A minibinder and its variants against a Weissella phosphoesterase

The starting design was a helical minibinder of 65 residues that lay across several strands of a Weissella phosphoesterase and the loops beside them. All structures and effects described here are expectations from a structure prediction model, not measurements, and real binding may differ.

Target sequence: MALEYVVYYRGNLAAGFDYIYAKQTDQHAFYLRVPAEMKTFADITDATFDFSRTNADEVQADDKRRPFASMWQDVSFQWPNIERRLMEILPTWQPEYRGVVTDKTDEWGVRIKFADQPDELRFVGYNDFPADFELFEKWIKSYEGGRLR

Starting design: RELDPVEKYLIKIAGFFERRNPEVAAAARASLAAVQAAPDAESRFRVRLRFKEHLRRRGLEDYTH

The predicted pose of the binder on its target:
Amino acid sequence: MALEYVVYYRGNLAAGFDYIYAKQTDQHAFYLRVPAEMKTFADITDATFDFSRTNADEVQADDKRRPFASMWQDVSFQWPNIERRLMEILPTWQPEYRGVVTDKTDEWGVRIKFADQPDELRFVGYNDFPADFELFEKWIKSYEGGRLR
Amino acid sequence: RELDPVEKYLIKIAGFFERRNPEVAAAARASLAAVQAAPDAESRFRVRLRFKEHLRRRGLEDYTH
């Protein structure tokens, strides 16, 4: 089972959404975090970036017309661990966690695609979380920072 | 009166897709009207989820939350 990509988000419509994208392509793997306050991708009305079109050649070309080209990090060495941890954690999750919906709903989602499955798996939450969600967040965010050792 | 965050979201989506995908822009405007008519937060939430599923079916999940 080969991981193709994972996408994580958390936030709300008023404050914006913090995103993490990770994908494998052409024997490389890349990781991008877009904090809500940056607005360079989280502004959905100016979505010049298309996650599904990103590949190693485009990342290396550093095309300035794409708002996130220079922010992608190479995580090829870490990819087997990312794949393994996702396979350990996500099978224990329910597809939806729904608490009380308000104007300040704390919304999150995880989308994940494996090469041998026709459809992506989707997990969503609204003011409700799996028991290990904080550990998952800390872990998936730990790859940010450029120089992974 | 200040617009609700769901209303702001749908307005932005409609504007973004107006030239790119007029069918999606029309769906966003229809959802906006439904949100404005909704009696409570749960009803607004359901309208937004239905629109989100519409985007997902069209392969536009990168533009949705």

The binder's third helix formed the middle of the interface. Its Phe45 rested on target Val101 and Tyr126, while its Arg44 and Arg48 made salt bridges to target Asp103 and Glu107, respectively. Pro5, Val6 and Tyr9 of the first helix gathered around target Leu13. At the binder's far end, Asp62 paired with target Arg111, and His65 lay against target Phe17 and Tyr19.

The first candidate, Y9I with H65Y, left predicted binding about where it was. Isoleucine kept the first helix's contact with target Leu13. The terminal tyrosine gave up the histidine's hydrogen bond to target Tyr19 but reached target Phe41 and Ile44, possibly an even trade of polar for hydrophobic contact. The starting design remained the baseline.

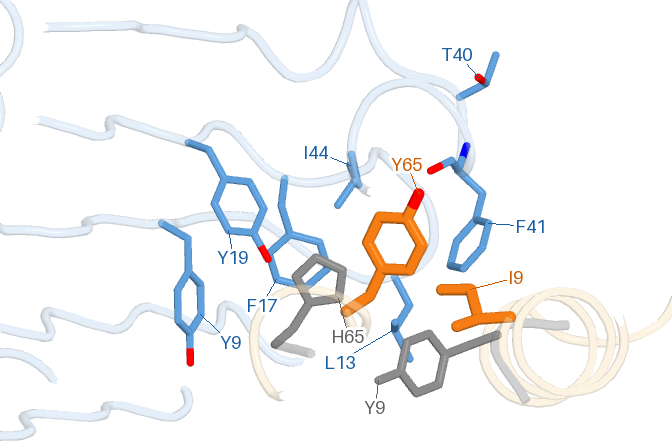
H65Y and Y9I near target Leu13, Phe17, Tyr19, Phe41 and Ile44, with old side chains in gray, new ones in orange and target residues in blue. The close-ups each come from a single predicted structure, whose polar contacts are dashed; the text follows the consensus of the predictions, so the two can differ.

Pairing Y9L with T64Y also made little difference to predicted binding. Leucine sat on target Leu13 as tyrosine had, suggesting that this contact needed no aromatic ring. In the fourth helix, Thr64 had only grazed target Tyr19, and the larger tyrosine merely brushed target Leu13 and Glu107.

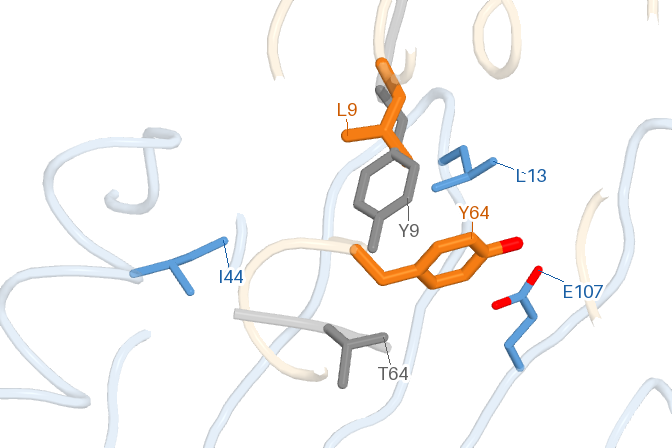
Y9L and T64Y with target Leu13, Ile44 and Glu107.

K12S, in the first helix, was predicted neither to strengthen nor to weaken binding. The lysine had no consistent partner and the serine scarcely reached target Ala42, so there was probably little to gain or lose.

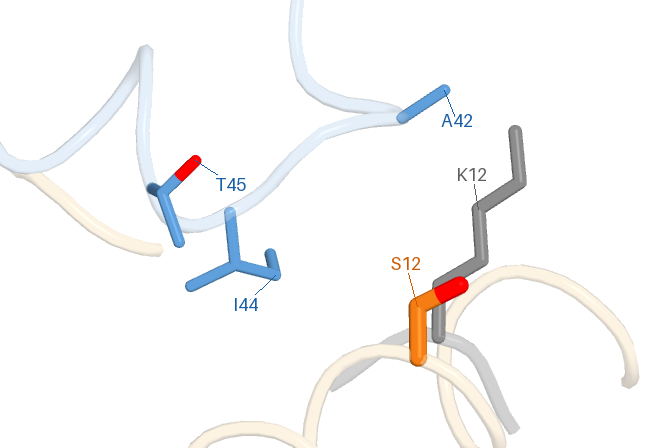
K12S beside target Ala42, Ile44 and Thr45.

With F16D and E61N, predicted binding again held level. Aspartate lost most of the contact that the first helix's Phe16 had made with target Thr45. In the fourth helix, asparagine stayed against target Arg111 and replaced a like-charge approach to target Glu120 with a hydrogen bond. The two effects may have cancelled, or both may have been small.

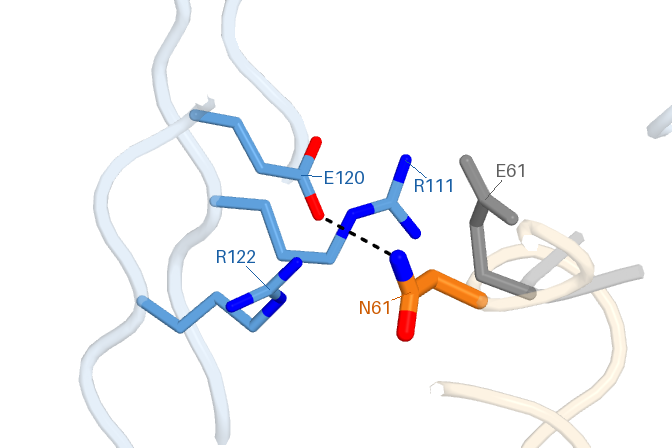
E61N among target Arg111, Glu120 and Arg122.

R56K had no appreciable effect on predicted binding. The arginine, in the third helix, had held its positive charge near target Arg122, whereas lysine made no lasting contact. Binder Asp62 picked up a salt bridge to that target arginine, but the first helix lost some packing, perhaps offsetting the benefit. None of the substitutions so far was carried forward.

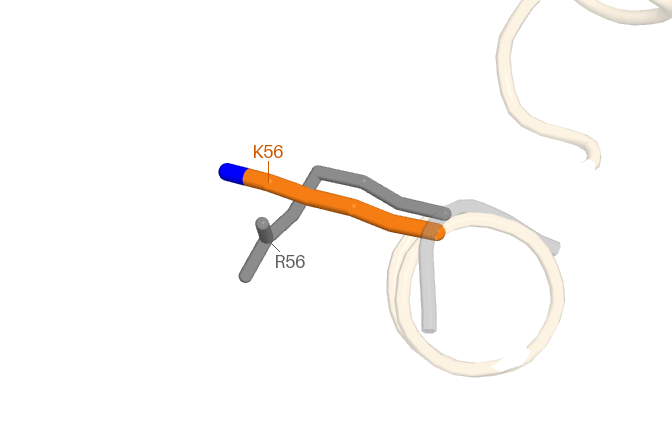
R56K, with the old binder superimposed on the new pose and no target residue near enough to draw.

The candidate combining R46E and E61Y was predicted to strengthen binding. Arg46 in the third helix had lacked a partner, and reversing its charge gave a salt bridge to target Arg98. Tyr61 found no stable contact, but the substitution removed an acid from beside target Glu120. Better charge matching plausibly outweighed the hydrogen bonds that binder Lys52 lost, although neither substitution was tested alone. Both entered the baseline.

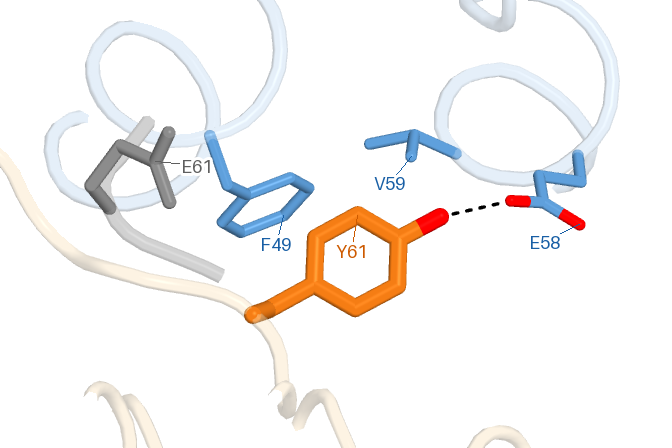
E61Y with target Phe49, Glu58 and Val59, the old binder superimposed on the new pose.

Together, R48F and Y61W were predicted to weaken binding severely. Binder Arg48 had both leaned on target Leu13 and paired with target Glu107, and a phenyl ring cannot supply that charge. Its loss is a reasonable suspect, but the variant could not be placed reliably on the target, so its contacts offer no explanation. The baseline stood.

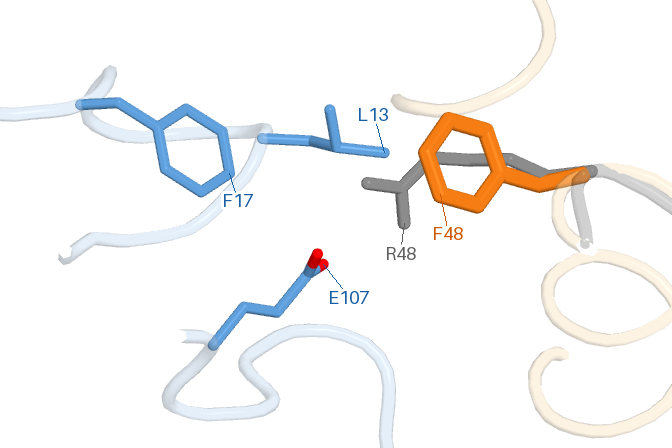
R48F near target Leu13, Phe17 and Glu107, with the variant superimposed on the earlier pose.

Weaker binding was also predicted for V6I with Y63Q, and the pair was dropped. Isoleucine made fuller contact with target Leu13 than valine had. Binder position 63, in the fourth helix, remained peripheral, skimming target Asp46 instead of Thr45 and Arg111. The binder shifted and its Thr64 came off target Tyr19, but the local contacts do not clearly account for the result.

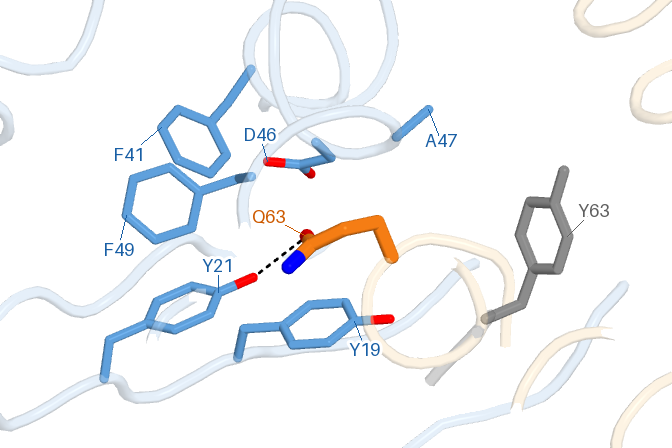
Y63Q near target Tyr19, Tyr21, Phe41 and Asp46, with the old binder overlaid on the new pose.

D4L, on its own, was predicted to strengthen binding. The aspartate, in the loop before the first helix, had sat close to another acid, target Asp103. Leucine packed against that residue instead, and nearby binder Val6 settled back onto target Leu13. Relief of repulsion, with some added packing, is the likely reason. Leu4 joined the baseline.

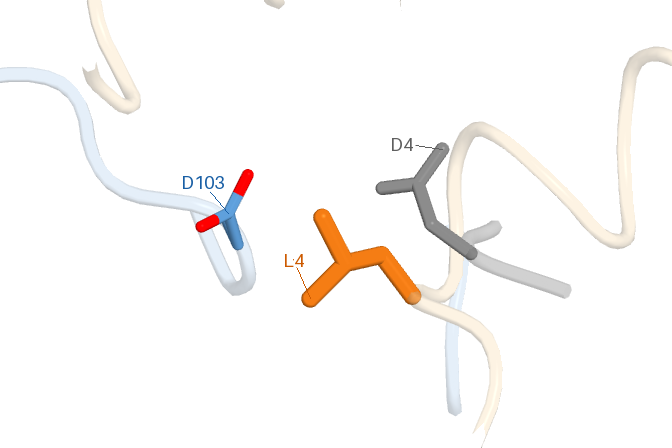
D4L next to target Asp103.

Combining F45Y with H65L weakened predicted binding, and neither was kept. Tyr45 hydrogen-bonded to target Glu107 but lost the phenylalanine's contact with target Arg98. Leu65 stayed among the target's aromatic residues without the histidine's hydrogen bond to target Tyr19, and binder Asp62 lost a salt bridge to target Arg122. Since the H65Y candidate had shed the same hydrogen bond without apparent cost, that loss alone is an unconvincing explanation.

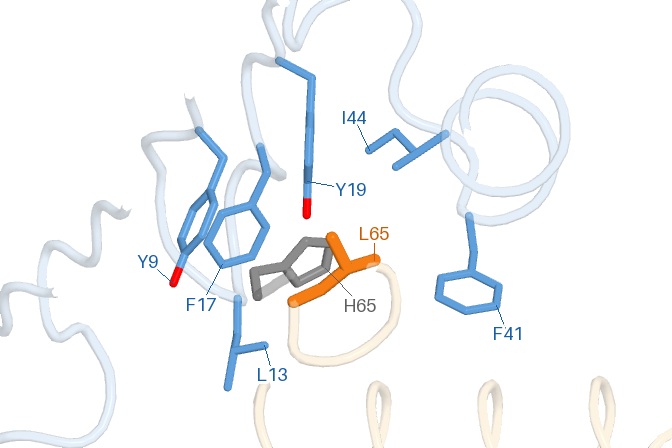
H65L among target Tyr9, Leu13, Phe17, Tyr19, Phe41 and Ile44.

The single substitution F45N was predicted to weaken binding greatly. Phenylalanine had spanned target Arg98, Val101, Thr105 and Tyr126, and asparagine reached only Val101. A small polar amide apparently could not cover the surface that the broad nonpolar ring had buried. Phe45 stayed in the baseline.

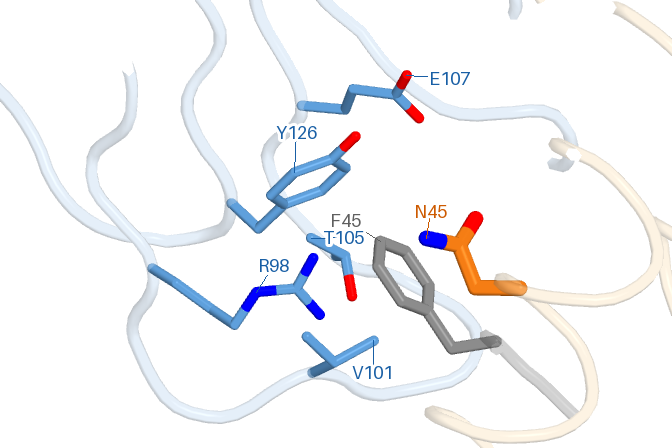
F45N with target Arg98, Val101, Thr105, Glu107 and Tyr126.

For L4Q with F17W, the prediction was weaker binding, so the baseline was unchanged. Glutamine hardly touched target Asp103, where leucine had packed. Binder Phe17, in the first helix, had only glanced off target Thr45, and tryptophan found no regular partner. This hints that position 4 benefited from packing as well as neutrality, though the bulky tryptophan may have had its own cost.

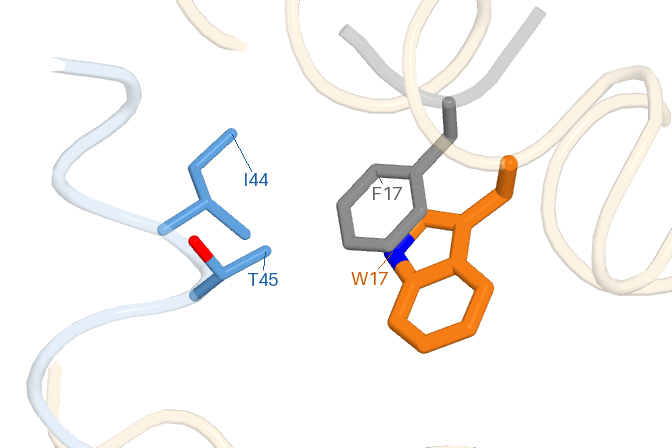
F17W near target Ile44 and Thr45.

F17M with R48M was likewise predicted to weaken binding and was set aside. Met17 remained as marginal as the phenylalanine, while Met48 lost both the arginine's packing on target Leu13 and its salt bridge to target Glu107. The binder moved and its Lys52 took over the pairing with that glutamate, seemingly without making up the loss.

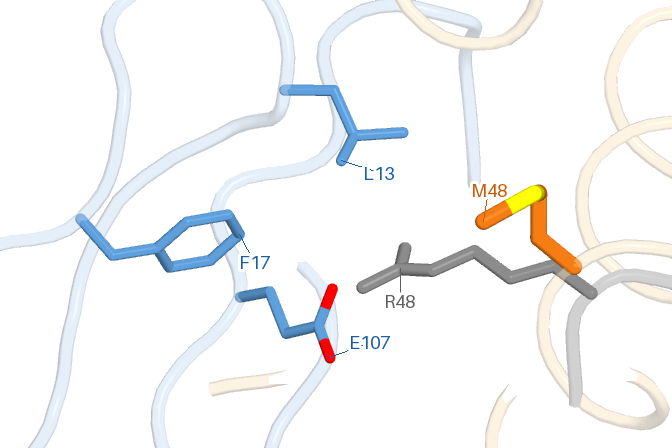
R48M with target Leu13, Phe17 and Glu107.

A candidate carrying Y61F and H65F was predicted to weaken binding sharply and was not retained. Without its hydroxyl, binder residue 61 moved from target Thr45 to Arg111. Phe65 lay against target Phe17, Phe41 and Ile44 but lost the histidine's contacts with target Tyr9 and Tyr19. Tyrosine had been tolerated in a similar arrangement earlier, so the penalty may have involved position 61 or the changed background.

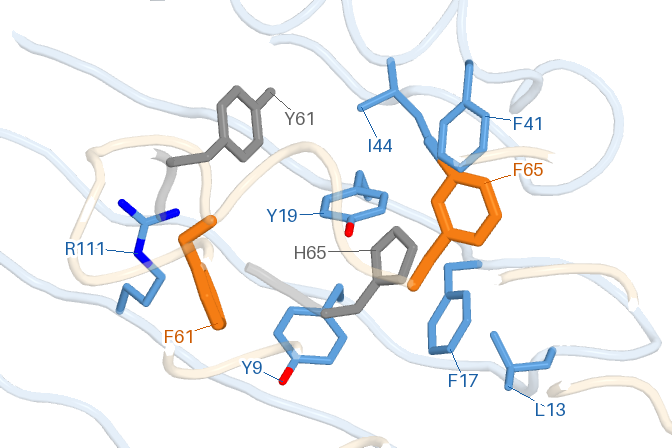
Y61F and H65F with target Tyr9, Phe17, Tyr19, Phe41, Ile44 and Arg111.

Y9N and I13L, both in the first helix, were predicted to strengthen binding greatly, and this candidate became the baseline. Asn9 still touched target Leu13, while binder Leu13 lost the isoleucine's contact with target Phe41, so the local changes do not explain the gain. The binder as a whole shifted, however. Its Phe45 and Lys52 engaged target Glu107, its Tyr61 hydrogen-bonded to target Tyr9, and its Asp62 moved away from target Glu120. The pair may have allowed a better overall seating, but the credit cannot be divided between them.

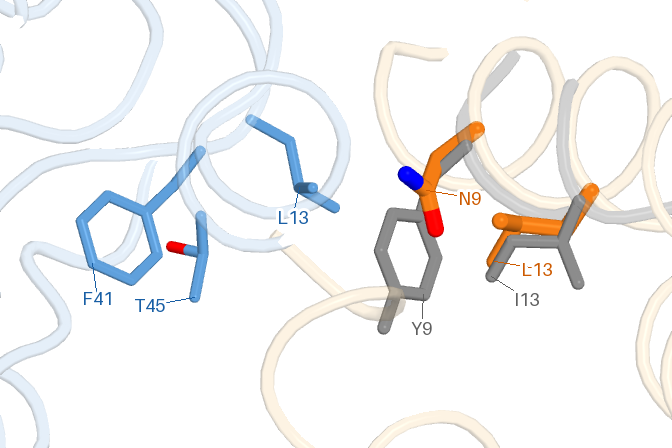
Y9N and I13L near target Leu13, Phe41 and Thr45.

With E46W and R48K, predicted binding weakened drastically, and the baseline held. Trp46 lay on target Arg98 and Tyr126 but forfeited the glutamate's salt bridge. Lys48 preserved the pairing with target Glu107 but lost the arginine's contact with target Leu13, and the pose changed. Either loss could have contributed.

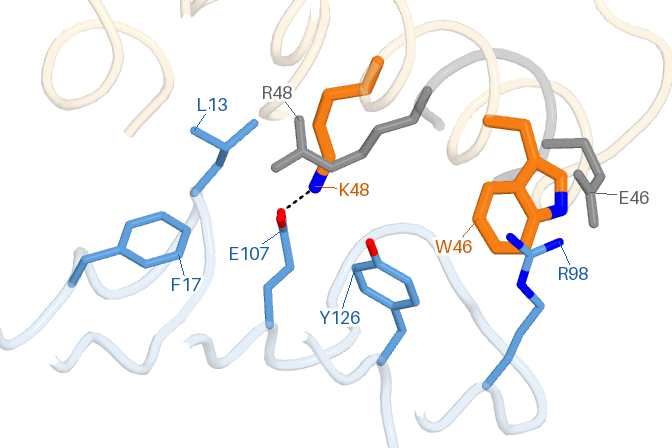
E46W and R48K with target Leu13, Phe17, Arg98, Glu107 and Tyr126.

The best design in the series therefore carried D4L, Y9N, I13L, R46E and E61Y. It was predicted to bind much more strongly than the starting design, with a confidently modelled interface.

Final design: RELLPVEKNLIKLAGFFERRNPEVAAAARASLAAVQAAPDAESRFEVRLRFKEHLRRRGLYDYTH

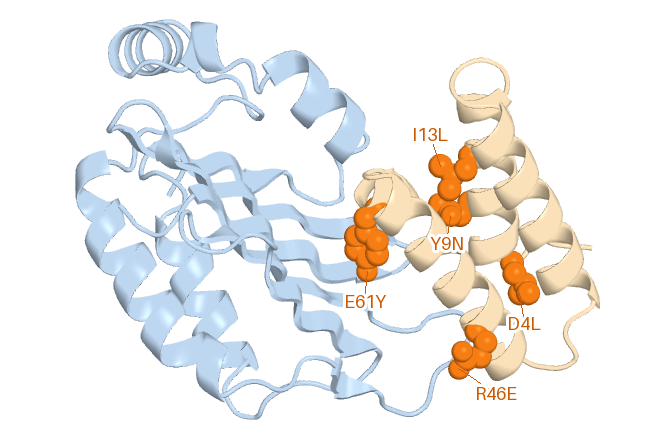
The whole final complex, with the target in pale blue, the binder in pale orange and the side chains that differ from the start as orange spheres.

Against this target, the predictions favored a third helix with a nonpolar aromatic ring set among complementary charges. The clearest case was binder Phe45, covering target Val101, Thr105 and Tyr126. Around it, binder Glu46 paired with target Arg98, Arg44 with target Asp103, and Arg48 and Lys52 with target Glu107. Arginine seemed preferred at position 48, where it supplied both charge and packing against target Leu13, although every replacement came with a second substitution.

Toward the binder's N-terminus, the predictions favored leucine at position 4 facing target Asp103, and Asn9 together with Leu13. At the other end, the best arrangement used side chains able both to pack and to hydrogen-bond, with Tyr61 on target Tyr9, and Asp62 and His65 on target Tyr19. The predictions argued against an acid beside target Asp103, a small polar residue at binder position 45, phenylalanines at both 61 and 65, and trading the third helix's salt bridges for hydrophobic bulk.